A minibinder for a bacterial hydrogenase expression/formation protein

How does a small protein cover exposed aromatic and aliphatic side chains when amides and carboxylates lie right beside them? Nonpolar groups gain from leaving water, while polar groups pay for it unless they find new partners. A mostly helical site on the target, a bacterial hydrogenase expression/formation protein, poses this problem to a 66-residue minibinder. All structures and outcomes here come from computation, not from measurement.

The target sequence is: MRYLVLGIGNIMFADEGVGVHFAKLMQKNYAFHHPNASLEFMDGGTLAFQLSYILASYDRLIIIDCLEADDANIGDVFFFPYSAMPKKISWSGSAHEIEMLQTLQFMELNGDLPQTQILAVIPKRIEPMSFELSSELLKAIPLMQKTLLEYLSKEGFSYEKINDFSIQELAEISYKNP

The starting binder is: MPDEEDRLRARIFRDEEDGYLKLAIYRGGDPDDPSNWIVFDLSIMSDDDVIALLDYAAKAVRKSEQ

Backbone model:
């Protein structure tokens, strides 16, 4: 069984890069073990349709991104299966997030979409040429970590914390060393 | 043979409102309802993404005929 944690977003656009930074944070800070499964982490960047063949090769996807939702506050965290997306959740923002939704929809229609979970956070700032995450998103990181770790535990993974990087440290490193 | 409601439908057209070339994939349901189509804007995609999308769509059509 092959699991992929896919971070989505543009690291040059402040909060829009949070999915990529969070995937890196979990990869750097934790070791995961499962007797019968593997777990991979991928920087999906501004996901293009070209990734569809790679995504179809996994059995389970966990997509981490920023989304909008009705009556939600900045920094709110949502976790849901793609197949049961809540009506109040919408994909909006940059063109890459629209393309990602269309890609997932077409893969689902064709029967190639693995079972997919969405871990989403409501962004404050989507501004060009910044790696700084908003204080609201920084406050959301512990809940996002707990959410992903609880899901992976339910899927049979054990984990141990092996480092203590902050997401802002990793965002700065990624921005300066692309 | 699959009936018409189960077959993958695809159309390439130039959208009259923005002038952009589009690929629309039918999802089933009322075809006059725009929400029943997945619409890619080919004019703003990179050439490599368009090629990947068209290749994927061609394979999907062949699969739906089985």
């Amino acid at each position: 069984m092959r699991y992929l944690v896919l971070g989505i977003g543009n690291i040059m656009f402040a909060d829009e890069g949070v999915g990529v930074h969070f995937a890196k944070l979990m990869q750097k800070n934790y070791a995961f073990h499962h007797p019968n499964a593997s777990l991979e982490f991928m920087d999906g960047g501004t996901l293009a349709f070209q990734l569809s063949y790679i995504l179809a090769s996994y059995d389970r996807l966990i997509i981490i991104d920023c989304l909008e939702a009705d009556d939600a506050n900045i920094g709110d965290v949502f976790f849901f299966p793609y197949s049961a997306m809540p009506k109040k959740i919408s994909w909006s923002g940059s063109a890459h997030e629209i393309e990602m939704l269309q890609t997932l929809q077409f893969m689902e229609l064709n029967g190639d979409l693995p079972q997919t979970q969405i871990l989403a956070v409501i962004p404050k700032r989507i501004e060009p040429m910044s790696f700084e995450l908003s204080s609201e998103l920084l406050k959301a990181i512990p809940l996002m970590q707990k959410t992903l770790l609880e899901y992976l535990s339910k899927e049979g993974f054990s984990y141990e914390k092996i480092n203590d990087f902050s997401i802002q440290e990793l965002a700065e490193i990624s921005y300066k060393n692309p | 043979m699959p009936d018409e409601e189960d077959r993958l439908r695809a159309r390439i057209f130039r959208d009259e409102e923005d002038g952009y070339l589009k690929l629309a994939i039918y999802r089933g349901g009322d075809p006059d309802d725009p929400s029943n189509w997945i619409v890619f804007d080919l004019s703003i995609m990179s050439d490599d993404d368009v090629i990947a999308l068209l290749d994927y769509a061609a394979k999907a059509v062949r699969k739906s005929e089985q």

The starting binder presents three strands and a helix. Its Leu8, Ile25, Ile38 and Phe40 on the strands, and Leu53, Tyr56, Ala57 and Ala60 on the helix, all touch target Phe106. Each mutant is built on and compared with the current lead, the best design up to that point.

The sequence containing Asp48Gly is predicted to bind the target more tightly. This helix position only grazes target Gln50, before and after. The contacts change next door, where binder Asp49 stops resting against Gln50 and gains a hydrogen bond to the backbone of target Phe49. Glycine may let this end of the helix settle differently, or the lost charge may help. The mutant becomes the current lead.

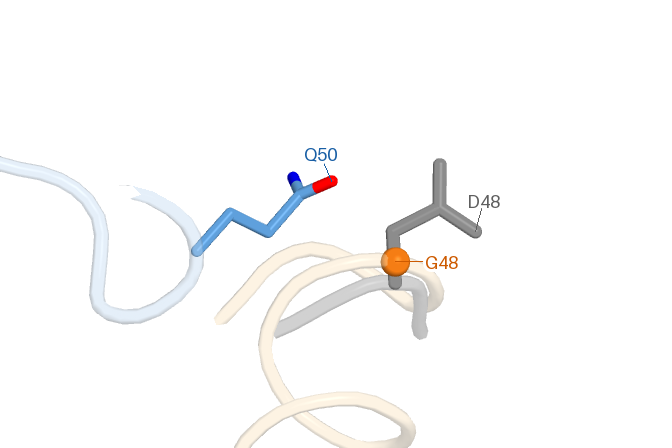
Asp48Gly near target Gln50, with the old side chain in gray, the new one in orange and the target in blue. Dashes in these pictures mark polar contacts in a single prediction; the text follows the consensus of the predictions, so the two can differ.

Within the binder, the Ala60Val change sharply decreases its predicted affinity. Ala60, on the helix, lies against target Phe106 and Asn110, and with valine there the complex has no reliable arrangement. Valine is larger, branches close to the backbone and suits helices less well, so crowding is a plausible cause. Alanine stays.

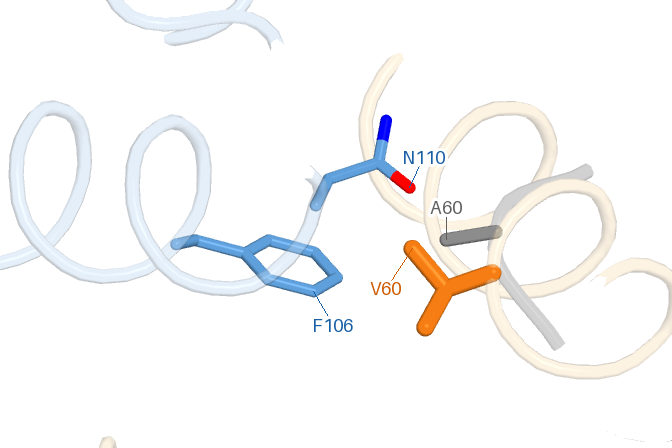
Ala60Val beside target Phe106 and Asn110.

Leu53Phe + Tyr56Phe + Ala60Leu is flagged as a possible large loss of affinity. In the current lead, all three helix residues touch target Phe106. Binder Tyr56 also meets target Phe49, Tyr53 and Met107 and hydrogen-bonds to Asn110 and Asp112. The mutant cannot be placed with confidence. It removes the tyrosine hydroxyl and adds bulk on either side, but these effects cannot be separated, and all three edits are dropped.

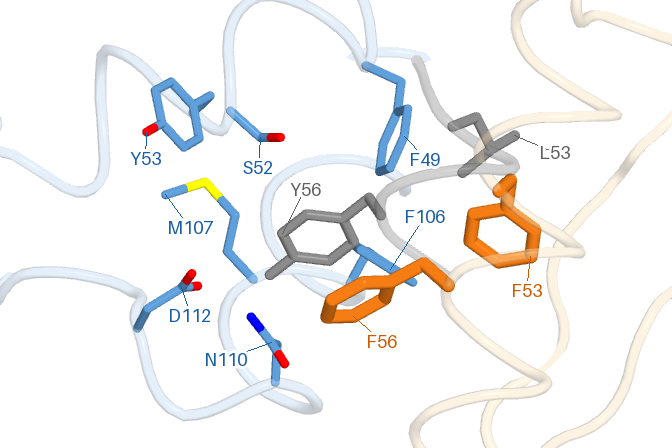
Tyr56Phe and Leu53Phe among target residues including Phe49, Tyr53, Phe106, Asn110 and Asp112.

Were the binder to take on Leu8Ile, the expected result would be an improvement in binding. On the first strand, leucine touches target Leu109, and isoleucine keeps that contact while also reaching Asn110. The two are the same size, so shape is the likely difference, perhaps helped by the preference of β-branched residues for strands. The edit is carried forward.

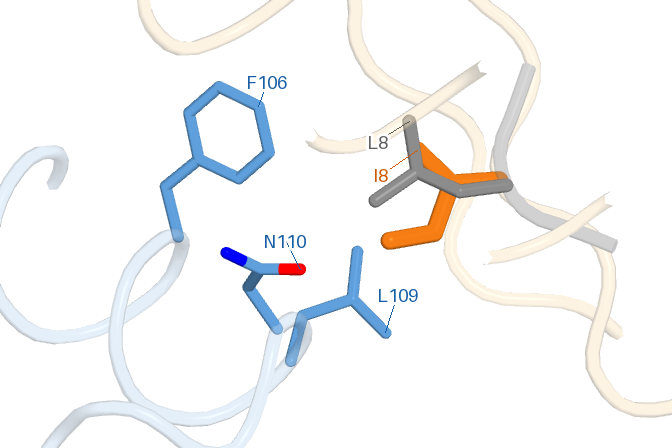
Leu8Ile with target Phe106, Leu109 and Asn110.

Under Asp49Ile, modelled binding is far worse. Binder Asp49, on the helix, hydrogen-bonds to target Gln50 and its backbone, though it sits near the like charge of target Glu99. Isoleucine removes that repulsion, yet no dependable complex emerges. It seems that losing the charge cannot make up for putting a bulky hydrocarbon among polar groups. The current lead is unchanged.

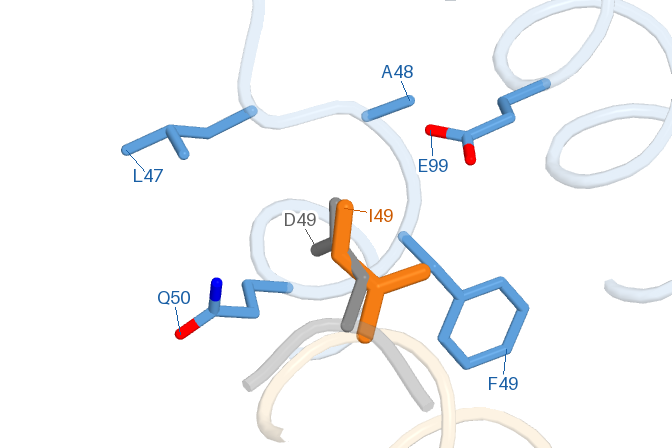
Asp49Ile laid onto the earlier design's pose, near target Leu47, Phe49, Gln50 and Glu99.

The sequence containing Ile38Phe is predicted to bind much more loosely. From the third strand, Ile38 nestles against target Gln102, Gln105 and Phe106, whereas the mutant's position on the target is uncertain. A rigid ring may not fit where the strand runs so close that neighbouring binder Val39 makes a backbone hydrogen bond to Gln102. Isoleucine is retained.

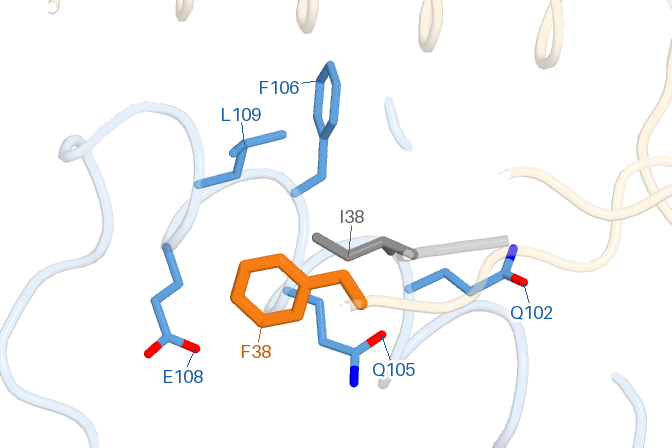
Ile38Phe facing target Gln102, Gln105, Phe106 and Leu109.

Within the binder, Arg27Tyr + Ser46Gln + Ala52Leu greatly decreases computed affinity. Beforehand, Arg27 on the second strand leans on target Leu109, loop residue Ser46 brushes target Gln50, and helix residue Ala52 rests against that same glutamine. Afterwards there is no trustworthy complex to inspect. Larger side chains could crowd Gln50, or the ring could fit poorly beside Leu109. No single edit can be blamed, and none is kept.

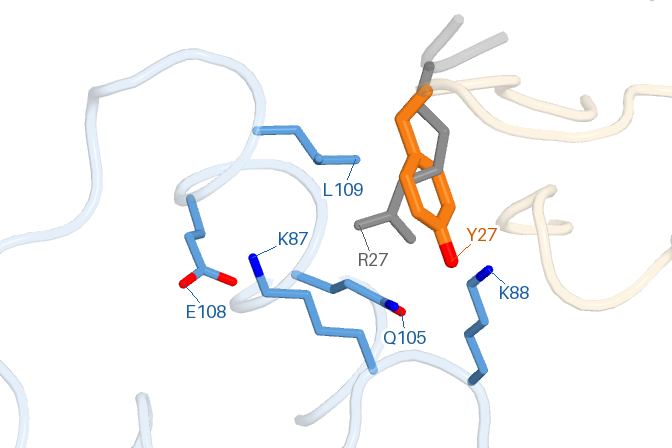
Arg27Tyr near target Lys87, Lys88, Gln105, Glu108 and Leu109.

For Ile8Asn + Ile38Tyr + Lys63Ser, the prediction flags a large affinity loss. In the current lead, Ile8 touches target Leu109 and Asn110, Ile38 lies along the same target helix, and Lys63 reaches from the binder helix to hydrogen-bond with the Asn110 backbone. The mutant finds no clear binding mode and is set aside. Its ring at position 38 recalls Ile38Phe, but the polar residue at 8 or the shorter reach at 63 could also contribute.

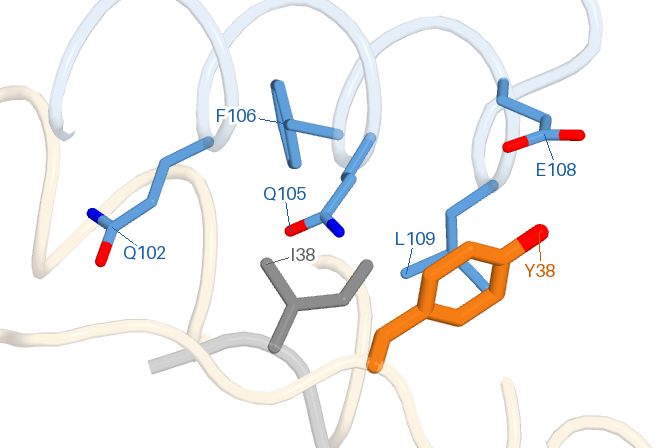
Ile38Tyr with target Gln102, Gln105, Phe106 and Leu109.

Were the binder to take on Asp49Ser, binding would be expected to improve. Serine trades the aspartate's contacts with target Gln50 for hydrogen bonds to target Glu99 and the backbone of Leu47. Elsewhere, binder Ser46 gains a hydrogen bond to Gln50, Lys63 gains one to target Asn110, and Tyr56 settles against target Asp112, while binder Ala52 leaves Gln50. Compare this with Asp49Ile: both remove the charge, but only the small hydroxyl can turn Glu99 into a partner, which probably explains the difference. This mutant is now the current lead.

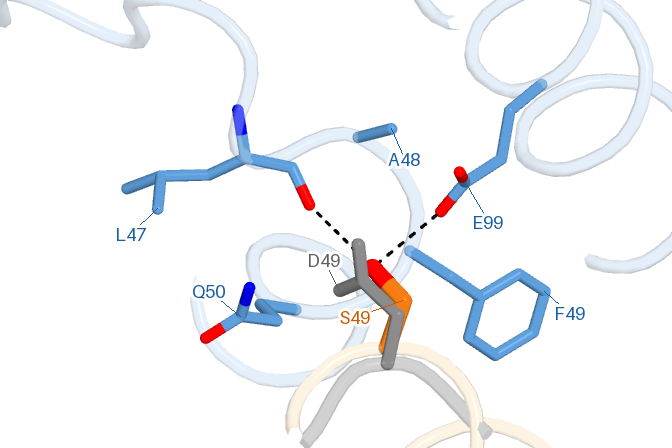
Asp49Ser among target Leu47, Ala48, Phe49, Gln50 and Glu99.

Under Pro31Arg, predicted binding is essentially unaffected. Neither side chain makes lasting contact with the target from this binder loop, which is consistent with so drastic a chemical change mattering so little. Proline remains.

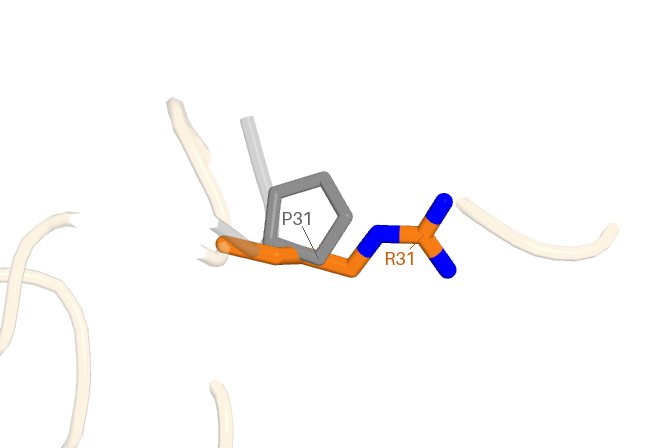
Pro31Arg, with no target residue close enough to be drawn.

The sequence containing Tyr20His + Ala24Gly + Ile25Val is computed to bind far more loosely. Of these second-strand residues, only Ile25 steadily touches the target, at Phe106, and the mutant yields no convincing complex. A shorter side chain could weaken that contact, or glycine could loosen the strand, but this mutant alone cannot distinguish the causes. The current lead stands.

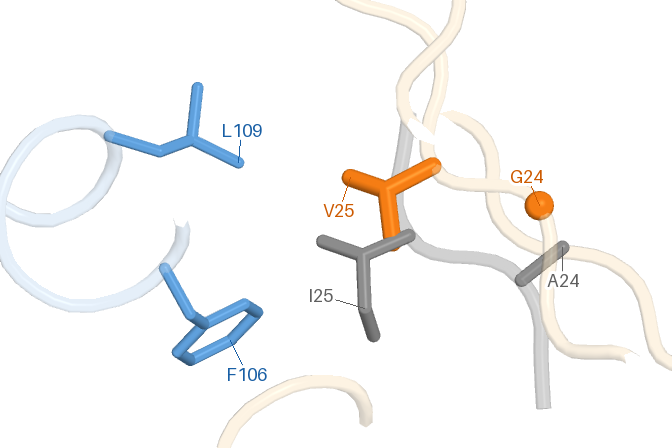
Ile25Val and Ala24Gly near target Phe106 and Leu109.

Within the binder, Tyr20His + Ile25Val + Gly28Glu increases predicted affinity. Val25 still touches target Phe106, while position 20 and loop position 28 remain without steady contacts. Binder Arg27 gains a hydrogen bond to the backbone of target Leu109, and Lys63 loses its recently acquired bond to Asn110. Because two edits are shared with the previous mutant, Ala24Gly becomes the main suspect there, although Gly28Glu could be compensating here. The gain belongs to the trio, and all three enter the current lead.

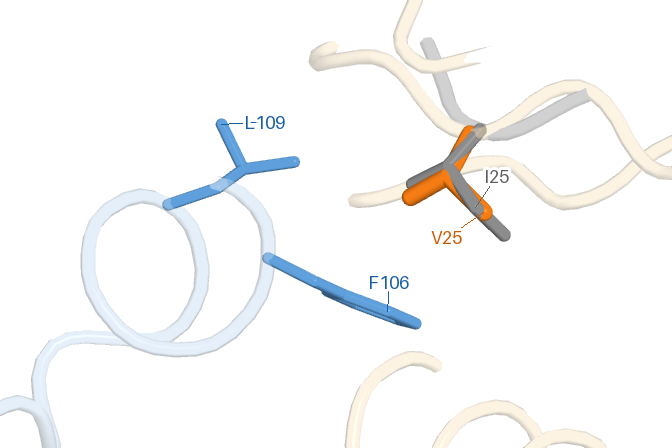
Ile25Val beside target Phe106 and Leu109.

Ala57Ser is flagged for a large predicted loss of affinity. Both residues touch target Phe106 from the binder helix, but contacts shift elsewhere. Binder Ile8 exchanges target Asn110 for Phe106, and Arg27 loses both its packing and its hydrogen bond with target Leu109. A hydroxyl may be costly to bury against the ring, and may nudge the binder out of alignment. Alanine is kept.

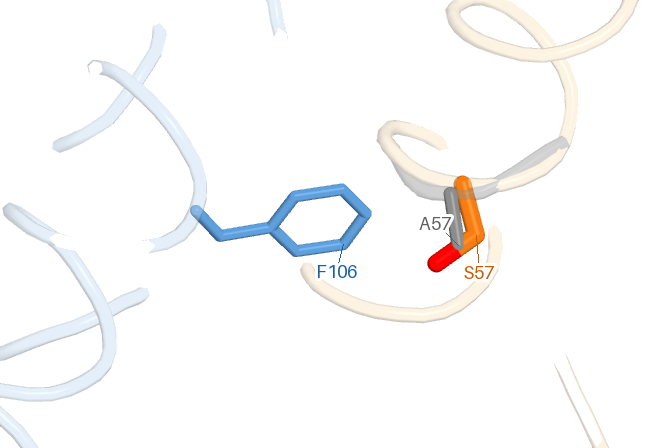
Ala57Ser against target Phe106.

Were the binder to take on Arg9Lys, the modelled result would be a severe loss of binding. Arg9, on the first strand, has no persistent target contact, and lysine preserves its charge, yet the mutant cannot be reliably positioned. The contacts do not explain this. The edit is discarded.

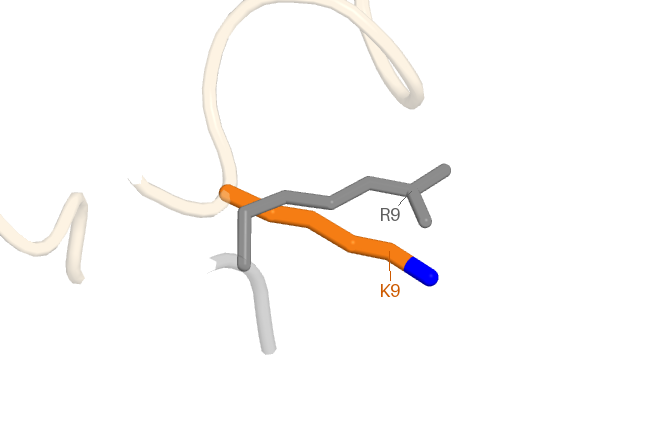
Arg9Lys, with no target residue near enough to show.

Under Arg11Ala, computed binding is much worse. Arg11 is another first-strand residue without a steady partner on the target, and the alanine mutant has no well-defined complex. Again the contacts offer no reason, though a role in the binder's own fold is conceivable. Arginine stays.

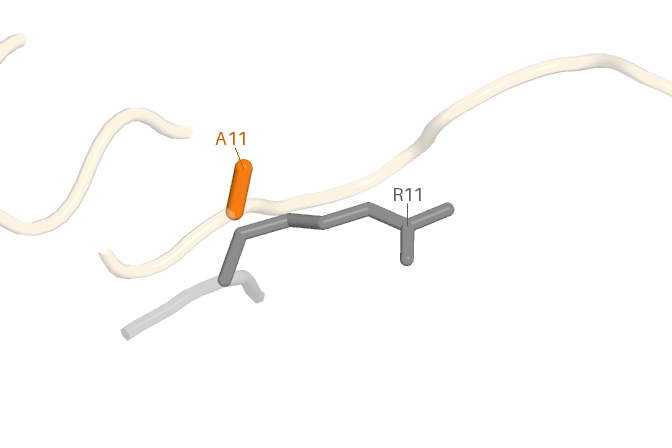
Arg11Ala, with no target residue within drawing range.

The best design overall carries Leu8Ile + Tyr20His + Ile25Val + Gly28Glu + Asp48Gly + Asp49Ser. It is predicted to bind far better than the start, and its interface is modelled with confidence.

Its sequence is: MPDEEDRIRARIFRDEEDGHLKLAVYREGDPDDPSNWIVFDLSIMSDGSVIALLDYAAKAVRKSEQ

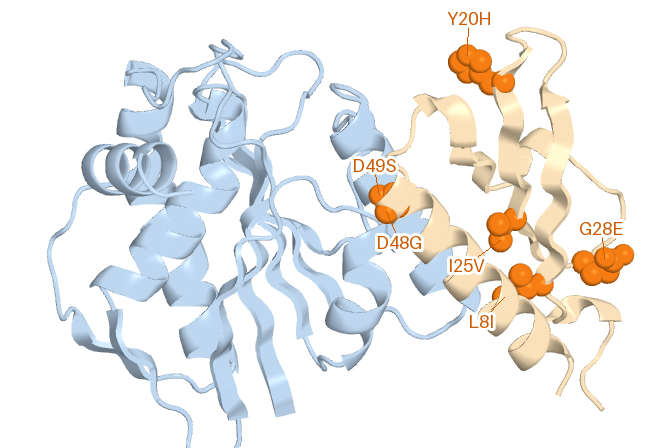
The final complex, with the target in pale blue, the binder in pale orange and side chains that differ from the start as orange spheres.

The predictions favor a close-fitting nonpolar surface around target Phe106, Phe49 and Leu109. On the binder's strands, that means branched aliphatic residues at 8, 25 and 38, alongside Phe40. On its helix, it means Leu53 and small alanines at 57 and 60. Binder Tyr56 joins this packing to hydrogen bonds with target Asn110 and Asp112, although neither it nor Leu53 is ever changed alone.

Around the rim, the predictions favor glycine at binder position 48 and a small, neutral hydrogen-bond donor at 49, facing target Glu99. Binder Arg27 and Lys63 hydrogen-bond to the target backbone, Asp55 to target Tyr53, and the Val39 backbone to target Gln102. The binder changes to avoid are a ring at 38, extra bulk at 60, a hydroxyl at 57 and a bulky hydrocarbon at 49. Arg9, Arg11 and probably Ala24 are also best preserved, even though they make no steady contact with the target.